The target is a helix-turn-helix protein from Oceanobacillus.

Target sequence: MSEIGDKLKKLREENGYTPEEIARELHFTKSVVWSYELGKREPSPKHLCQMAQLFGVTVDDILKEEKHKIVIDLQLDKTWEDYKLFVGHMELSKAEVEDAILLIKARRMVKSQTERRLNGSYGRRH

Starting antibody Fv, with VH and VL each numbered sequentially: VH: QITLKESGPTLVKPTQTLTLTCTFSGFSLTTPYVQLSWIRQPPGKALEWLALIDSDDDKENNPSLKSRLTVTKDTSKNQVVLTMTNMDPVDTATYYCARTDYEDDFEYWGQGTLVTVSS VL: DIQMTQSPSSLSTSVGDRVTITCRASQGVEKPLAWYQQKPGKAPKLLIYEASSLQSGVASRFSGSGSGTDFTFTISSLQPEDVATYFCQQLLYYPLTFGQGTKLEIK

Predicted starting complex, target first:
């Protein structure tokens, strides 16, 4: 059983495509789509890139075995402290992470105040 | 045992419509991942793929002939029918039906039927 | 449409010789590439699929290789029963297209 094929089939179904529609969008035969999903052929790097782009995912998302997203809540110190966090090549210090969280909170506060002012304290036009 | 057999007229006049039937056994077009194609071969020349119909009732035609070709299926009779309009002497060829699926190219072929287009 | 061009068009050689036939695609066709044998008055017979995989029941003297645009079909030791026309076919893109064939004869 091909895990890549199963993942491709799942992604296709989640995006609402039939195998024929994938074949038409990517300009290859329906037989090739079937063979990829059933694990009878391994997709080329070119076709993986095309499929990833069509499904709005990365090639890594297709190639990985069953994985779940890692949830990191930056307000919970224990959650993010188990990871090394980077901006580019620079690892963030704890203080830099706290500053980034503060900036995000401040931006959200300003956005929320703007939305309340546009909508009024009495709600939208009623 | 999978078998396919083409039937229909062997002589057609120019401008007439050709209708060929592929009768098969050993599988059904309700079987998943199965496709039936029509392929022709003019005497001494290369094979040319014409059209297919599959178990999902999806169809593909060779774009060079698209307006002339119709493929239909009758699942209860295990038949696929090719209709080709406006025949011309250049369409003289042996016509084959052949089956593919997700694993293989054309593993199963009919014996072929020669269709001659002549005044 | 993807043109499949075979070389040579015909070949005459001796029993026991190694035979090599090439197939070139006008664009990359990757691995969905097949080789067929056709004897006069008969339907084609599938020998090689996926560029290099031997079809069940086919003699091991037949082999295929290549990728992208350039593919090779080989008979390691020609037998009298191998006299036929051989051709390649791509099935990655519609319309499906075949090579023009290579007629193989014995001297």
């Amino acid at each position: 059983m091909s895990e890549i094929g199963d993942k491709l089939k799942k992604l296709r179904e989640e995006n609402g495509y039939t195998p024929e529609e994938i074949a038409r969008e990517l300009h290859f035969t329906k037989s090739v789509v079937w063979s990829y999903e059933l694990g009878k052929r391994e997709p080329s790097p070119k076709h993986l890139c095309q499929m990833a782009q069509l499904f709005g995912v990365t090639v890594d998302d297709i190639l990985k075995e069953e994985k779940h997203k890692i949830v990191i809540d930056l307000q919970l110190d224990k959650t993010w402290e188990d990871y090394k966090l980077f901006v580019g090549h620079m690892e963030l210090s704890k203080a830099e992470v706290e500053d980034a969280i503060l900036l995000i909170k401040a931006r959200r506060m300003v956005k929320s105040q703007t939305e309340r002012r546009l909508n009024g304290s009495y709600g939208r036009r009623h | 045992q999978i078998t396919l057999k083409e039937s229909g007229p062997t002589l057609v006049k120019p401008t007439q419509t050709l209708t060929l039937t592929c009768t098969f056994s050993g599988f059904s077009l309700t079987t998943p991942y199965v496709q039936l194609s029509w392929i022709r071969q003019p005497p001494g020349k290369a094979l040319e793929w014409l059209a297919l119909i599959d178990s999902d009732d999806d169809k593909e035609n060779n774009p060079s002939l698209k307006s002339r070709l119709t493929v239909t299926k009758d699942t209860s009779k295990n038949q696929v029918v090719l209709t080709m309009t406006n025949m011309d002497p250049v369409d003289t060829a042996t016509y084959y039906c052949a089956r593919t699926d997700y694993e293989d190219d054309f593993e199963y072929w009919g014996q072929g039927t020669l269709v001659t287009v002549s005044s | 449409d993807i043109q499949m061009t075979q070389s040579p068009s015909s070949l005459s050689t001796s029993v026991g010789d190694r035979v090599t036939i090439t197939c070139r695609a006008s664009q990359g066709v990757e691995k969905p590439l097949a080789w067929y044998q056709q004897k006069p008055g008969k339907a084609p017979k599938l020998l090689i699929y996926e560029a290099s995989s031997l079809q069940s029941g086919v003699a091991s003297r037949f082999s295929g290789s290549g990728s992208g645009t350039d593919f090779t079909f080989t008979i390691s030791s020609l037998q009298p029963e191998d006299v036929a026309t051989y051709f390649c076919q791509q099935l990655l893109y519609y319309p499906l297209t075949f090579g023009q064939g290579t007629k193989l004869e014995i001297k």

All structures and binding outcomes here come from computation, and none has been measured.

## Step 1: VH position 104

With VH p.Asp104Gly in CDR-H3, predicted affinity increases over the starting design, and this variant becomes the current lead. The aspartate has no lasting contact with the target, and the glycine only grazes target Ser31, so the contacts do not explain the gain. Glycine may relieve the cost of holding an unpaired charge near the interface, or let the loop settle more comfortably.

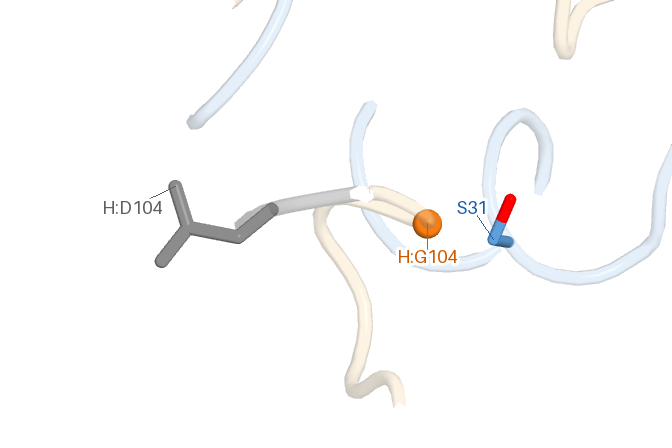
VH p.Asp104Gly near target Ser31, with the old binder laid onto the new pose, the old side chain in gray, the new residue in orange and the target in blue. These views use one predicted model apiece and draw its polar contacts as dashes; some don't hold up in repeat predictions, and the text doesn't count them.

## Step 2: VL position 32

VL p.Pro32Tyr in CDR-L1 is expected to enhance affinity and is carried forward. Proline rests against target Arg41 alone. Tyrosine keeps that contact, reaches target Val32 and Tyr36, and forms a hydrogen bond with the latter. The larger ring probably covers surface that proline leaves open, while its hydroxyl finds a polar partner. This seems to outweigh the loss of contact between VL Tyr93 and target Phe28.

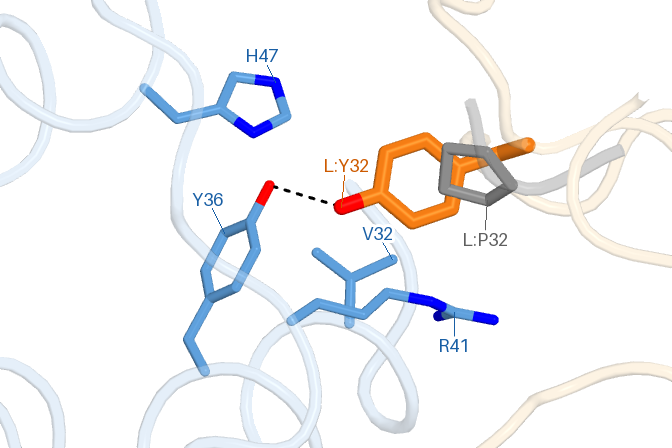
VL p.Pro32Tyr with target Val32, Tyr36, Arg41 and His47.

## Step 3: VH position 33

The CDR-H1 swap VH p.Tyr33Phe is predicted to be harmless but brings no gain, so the current lead keeps tyrosine. Both rings lie against target Trp34 and Leu38. Since the two side chains differ only by a hydroxyl, that group appears to add little on this hydrophobic patch.

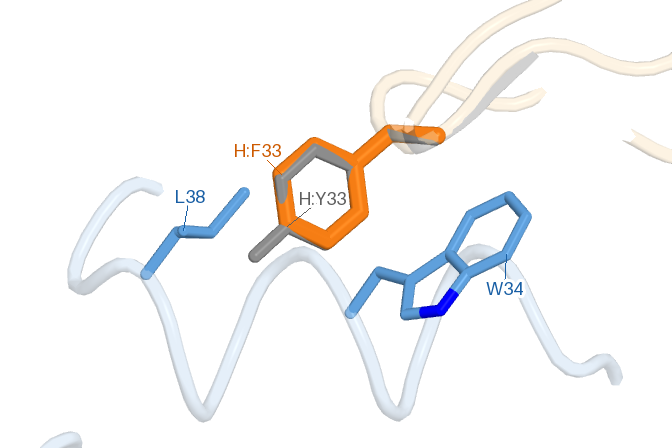
VH p.Tyr33Phe beside target Trp34 and Leu38.

## Step 4: VL position 50

Predicted affinity is essentially unchanged by VL p.Glu50Asp in CDR-L2, and the swap is not kept. Either acid forms a salt bridge with target Arg41, whose long, flexible side chain can presumably accommodate a shorter partner. Elsewhere, a hydrogen bond appears between the VH Lys59 backbone and target Arg24, without evident benefit.

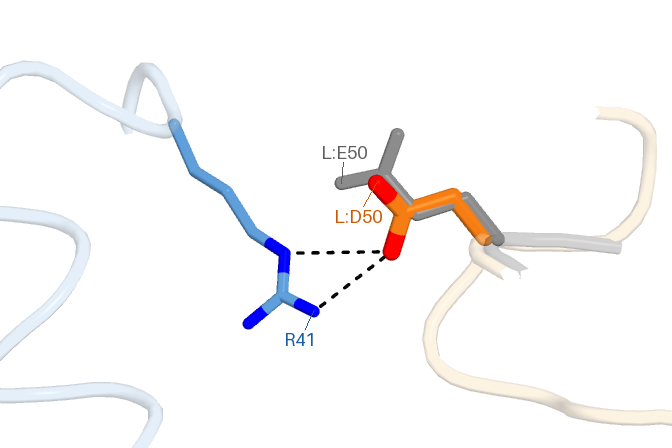
VL p.Glu50Asp with target Arg41.

## Step 5: VL positions 30 and 32

The variant with VL p.Glu30Ser + VL p.Tyr32Gln, both in CDR-L1, is expected to be a much weaker binder than the current lead and is dropped. VL Glu30 hydrogen-bonds to target Ser44 and His47, whereas the shorter serine hardly reaches Ser44. Glutamine at VL 32 still touches target Val32 and Arg41 and adds a hydrogen bond to the arginine, but it loses target Tyr36 entirely. Both losses may matter, and their shares cannot be separated.

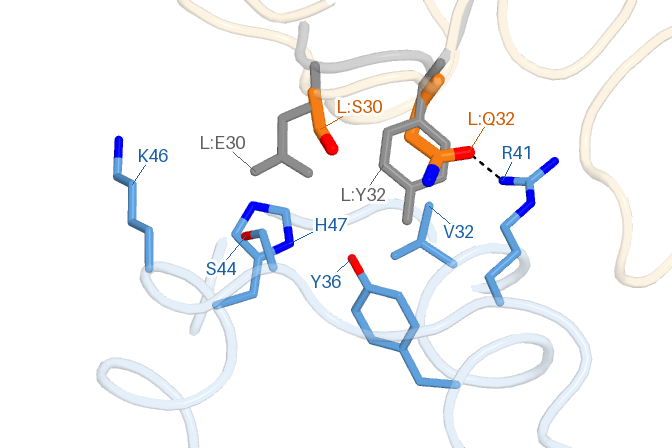
VL p.Glu30Ser + VL p.Tyr32Gln with target Val32, Tyr36, Arg41, Ser44, Lys46 and His47.

## Step 6: VL positions 32 and 92

VL p.Tyr32Asp + VL p.Leu92Glu, in CDR-L1 and CDR-L3, is expected to hurt, and the current lead stands. The aspartate makes a salt bridge with target Arg41 but gives up the ring's contacts with target Val32 and Tyr36. The glutamate preserves the main-chain hydrogen bond with target Thr29, but trades leucine's close fit against target Phe28, Val32 and His47 for a hydrogen bond to that histidine.

Other contacts shift too. For example, VL Tyr93 gains a hydrogen bond to target Lys46, while VL Glu30 loses its bond to target His47. The new polar interactions probably fail to repay the lost nonpolar contact and the cost of stripping water from the acids.

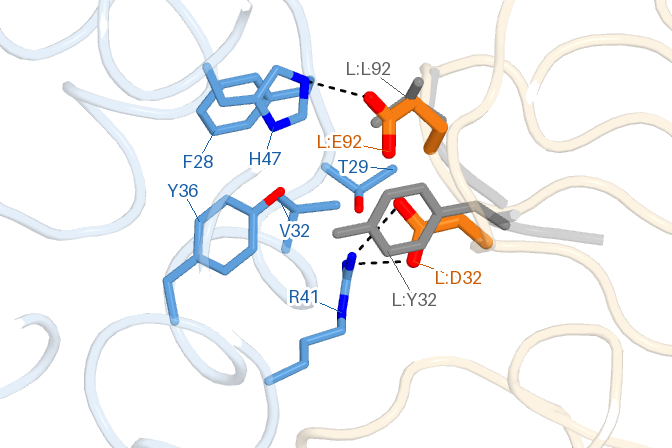
VL p.Tyr32Asp + VL p.Leu92Glu with target Phe28, Thr29, Val32, Tyr36, Arg41 and His47.

## Step 7: VH position 34

VH p.Val34Phe in CDR-H1 is expected neither to help nor to hurt, so valine stays. Both residues only brush target Trp34. The extra bulk finds no further target surface, which suggests that this side chain is poorly placed to contribute.

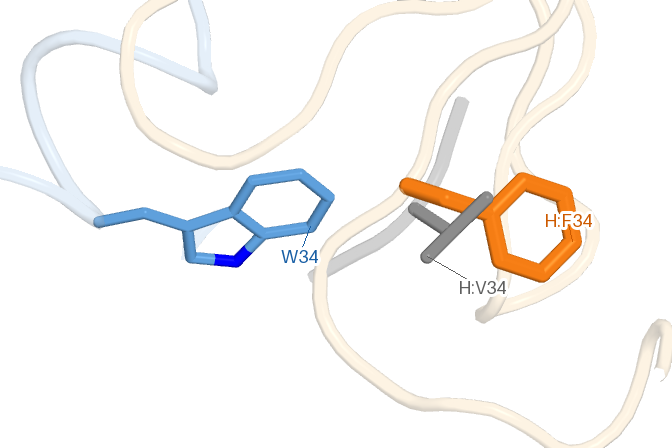
VH p.Val34Phe near target Trp34.

## Step 8: VH position 104 and VL position 32

Predicted affinity decreases sharply with VH p.Gly104Asp + VL p.Tyr32Glu, and neither swap is kept. The restored CDR-H3 aspartate now touches target Ser31 and hydrogen-bonds to it. The CDR-L1 glutamate forms a salt bridge with target Arg41 but leaves target Val32 and Tyr36, while VL Tyr93 regains target Phe28.

This pair removes both earlier gains, so either swap could contribute to the drop. As in step 6, new polar contacts do not appear to make up for what is removed.

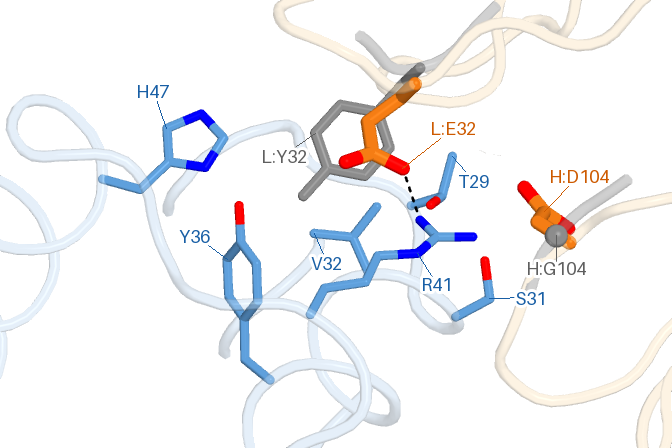
VH p.Gly104Asp + VL p.Tyr32Glu with target Thr29, Ser31, Val32, Tyr36, Arg41 and His47.

## Step 9: VH position 35 and VL position 94

Together, VH p.Gln35Asp + VL p.Tyr94Leu are predicted to be harmful and are set aside. In CDR-H1, glutamine sits against target Trp34, which the shorter, charged aspartate scarcely reaches. In CDR-L3, leucine contacts target Thr29 as tyrosine does. The looser fit around the tryptophan is the more visible change, but losing the aromatic ring at VL 94 may also carry a cost.

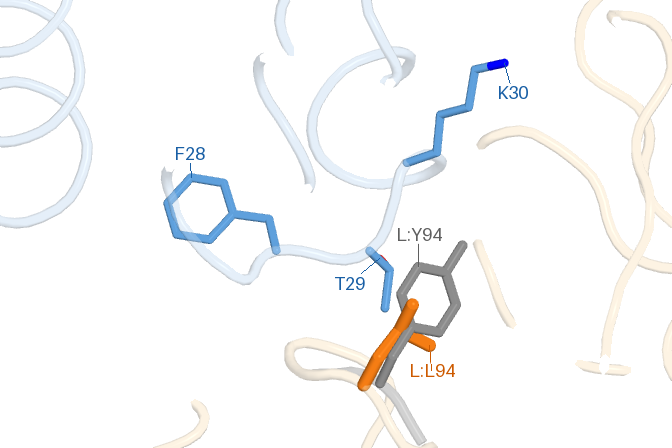
VL p.Tyr94Leu with target Phe28, Thr29 and Lys30.

## Step 10: VL position 93

VL p.Tyr93Trp in CDR-L3 leaves predicted affinity about where it is, and tyrosine is retained. Tyrosine leans on target His27, while tryptophan also spreads over target Ala23, Arg24 and Phe28. The VH Lys59 backbone again bonds to target Arg24. However, VL Leu92 loses its contact with target Phe28, so the larger ring may partly be taking over surface that its neighbor already covers.

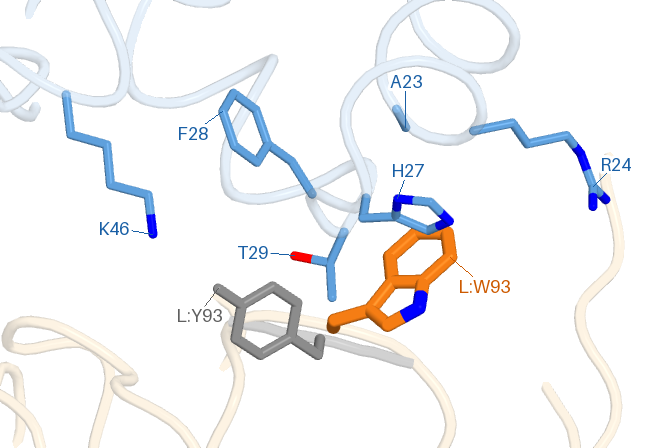
VL p.Tyr93Trp with target Ala23, Arg24, His27, Phe28, Thr29 and Lys46.

## Step 11: VH position 60 and VL position 91

The variant with VH p.Glu60Arg + VL p.Leu91Tyr is expected to be a stronger binder and becomes the current lead. In CDR-H2, glutamate pairs with target Arg24 but lies close to the like-charged target Glu20. Arginine reverses this arrangement, forming a salt bridge with Glu20 and lying against Arg24 despite their shared positive charge. In CDR-L3, VL 91 hydrogen-bonds to target Thr29 through its backbone with either side chain.

The bond from the VH Lys59 backbone to target Arg24 also appears, and VL Tyr32 loses its snug fit against target Tyr36 while keeping the hydrogen bond. Arginine plausibly suits an acidic loop that faces target Glu20, but neither swap is tested alone, so the credit belongs to the pair.

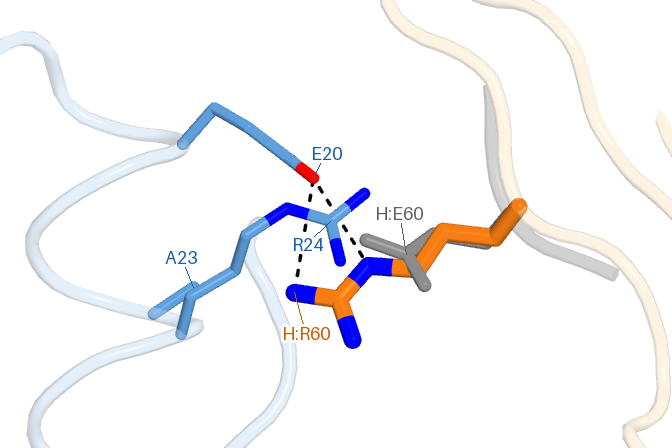
VH p.Glu60Arg with target Glu20, Ala23 and Arg24.

## Step 12: VH position 100

No real change in affinity is predicted for VH p.Thr100Ser in CDR-H3, and the current lead keeps threonine. Neither residue makes a persistent contact with the target, and the loop seems to tolerate the loss of a methyl group.

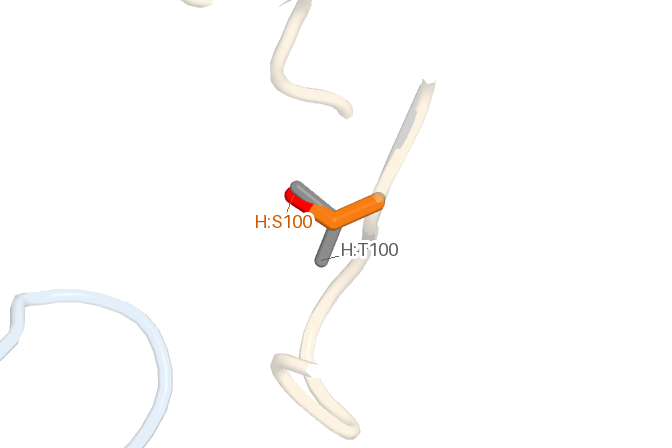
VH p.Thr100Ser, with no target residue near enough to draw.

## Step 13: VH position 34

VH p.Val34Thr is predicted to be neutral and is not adopted. Threonine resembles valine in shape but carries a hydroxyl, and it makes the same marginal contact with target Trp34. Modest polarity apparently matters little here.

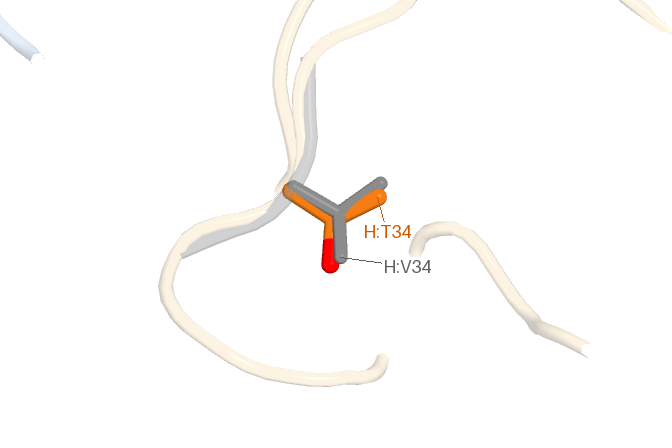
VH p.Val34Thr, with no target residue within drawing range.

## Step 14: VH position 34

With VH p.Val34Leu, predicted affinity holds steady and valine again remains. Leucine also just skims target Trp34. Aromatic, polar and aliphatic replacements all fare alike, consistent with a position that has little role in recognition.

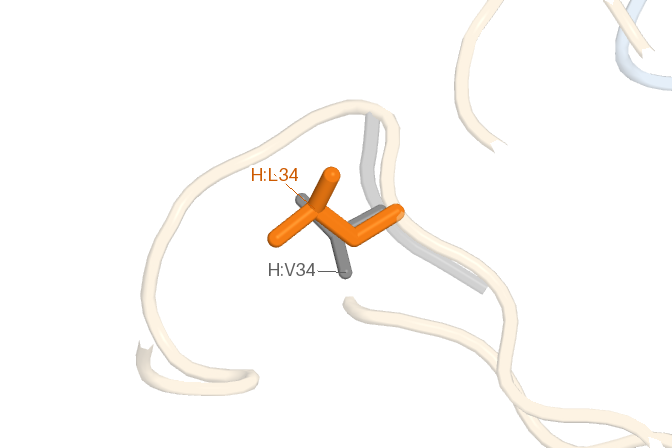
VH p.Val34Leu, with no target residue close enough to show.

## Step 15: VH positions 33 and 58

VH p.Tyr33Asn + VH p.Asp58Ser is expected to reduce affinity and is not carried forward. In CDR-H1, asparagine still meets target Trp34 but no longer reaches target Leu38. In CDR-H2, serine removes a like-charge pairing with target Glu20, yet replaces the salt bridge to target Lys30 with a hydrogen bond.

VH Asp54 also loses contact with target Trp34. New contacts form between the VH Asp101 backbone and target Ser31, VH Tyr102 and target Ser35, and VL Leu92 and target Val32, but they do not compensate. The missing ring, the missing salt bridge or both may be responsible.

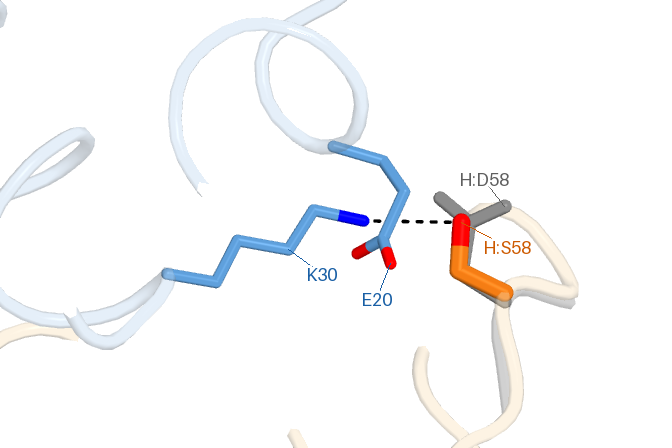
VH p.Asp58Ser with target Glu20 and Lys30.

## The resulting design

The best design overall is the lead from step 11, carrying VH p.Glu60Arg + VH p.Asp104Gly + VL p.Pro32Tyr + VL p.Leu91Tyr. It is expected to be a much stronger binder than the starting Fv, and its interface is modelled with confidence.

Final sequence: VH: QITLKESGPTLVKPTQTLTLTCTFSGFSLTTPYVQLSWIRQPPGKALEWLALIDSDDDKRNNPSLKSRLTVTKDTSKNQVVLTMTNMDPVDTATYYCARTDYEGDFEYWGQGTLVTVSS VL: DIQMTQSPSSLSTSVGDRVTITCRASQGVEKYLAWYQQKPGKAPKLLIYEASSLQSGVASRFSGSGSGTDFTFTISSLQPEDVATYFCQQYLYYPLTFGQGTKLEIK

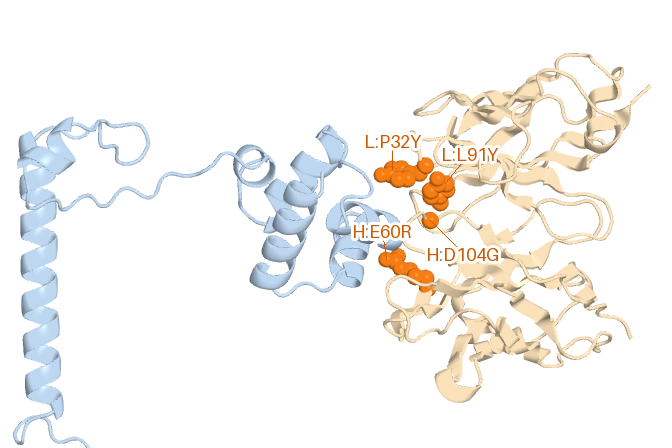
The whole final complex, with the target in pale blue, the binder in pale orange and the side chains that differ from the start as orange spheres.

## What this target wants from a binder

The predictions most clearly favor tyrosine at VL 32, facing target Val32, Tyr36 and Arg41, and glycine over aspartate at VH 104. Each is supported by a single swap. VH Arg60, which bridges to target Glu20, is favored together with VL Tyr91.

Nonpolar contact carries much of the modelled interface. Tyrosine or phenylalanine at VH 33 joins VH Tyr102 over target Trp34 and Leu38, with VH Gln35 beside the tryptophan. VL Leu92 covers target Phe28 and His47, VL Tyr94 meets target Thr29, and the CDR-L3 backbone hydrogen-bonds to that threonine. Acids complete the site: VH Asp54, Asp56 and Asp58 surround target Lys30, VH Glu103 and VL Glu50 pair with target Arg41, and VL Glu30 reaches target Ser44 and His47.

The predictions disfavor variants that put acids or amides in place of VL Tyr32, VL Leu92 or VH Tyr33, even when new polar bonds form. Variants with smaller side chains at VL 30, VL 94, VH 35 or VH 58 also fare worse, although all of these warnings rest on paired swaps. The swaps tried at VH 34, VH 100, VL 50 and VL 93 are tolerated but offer no predicted gain.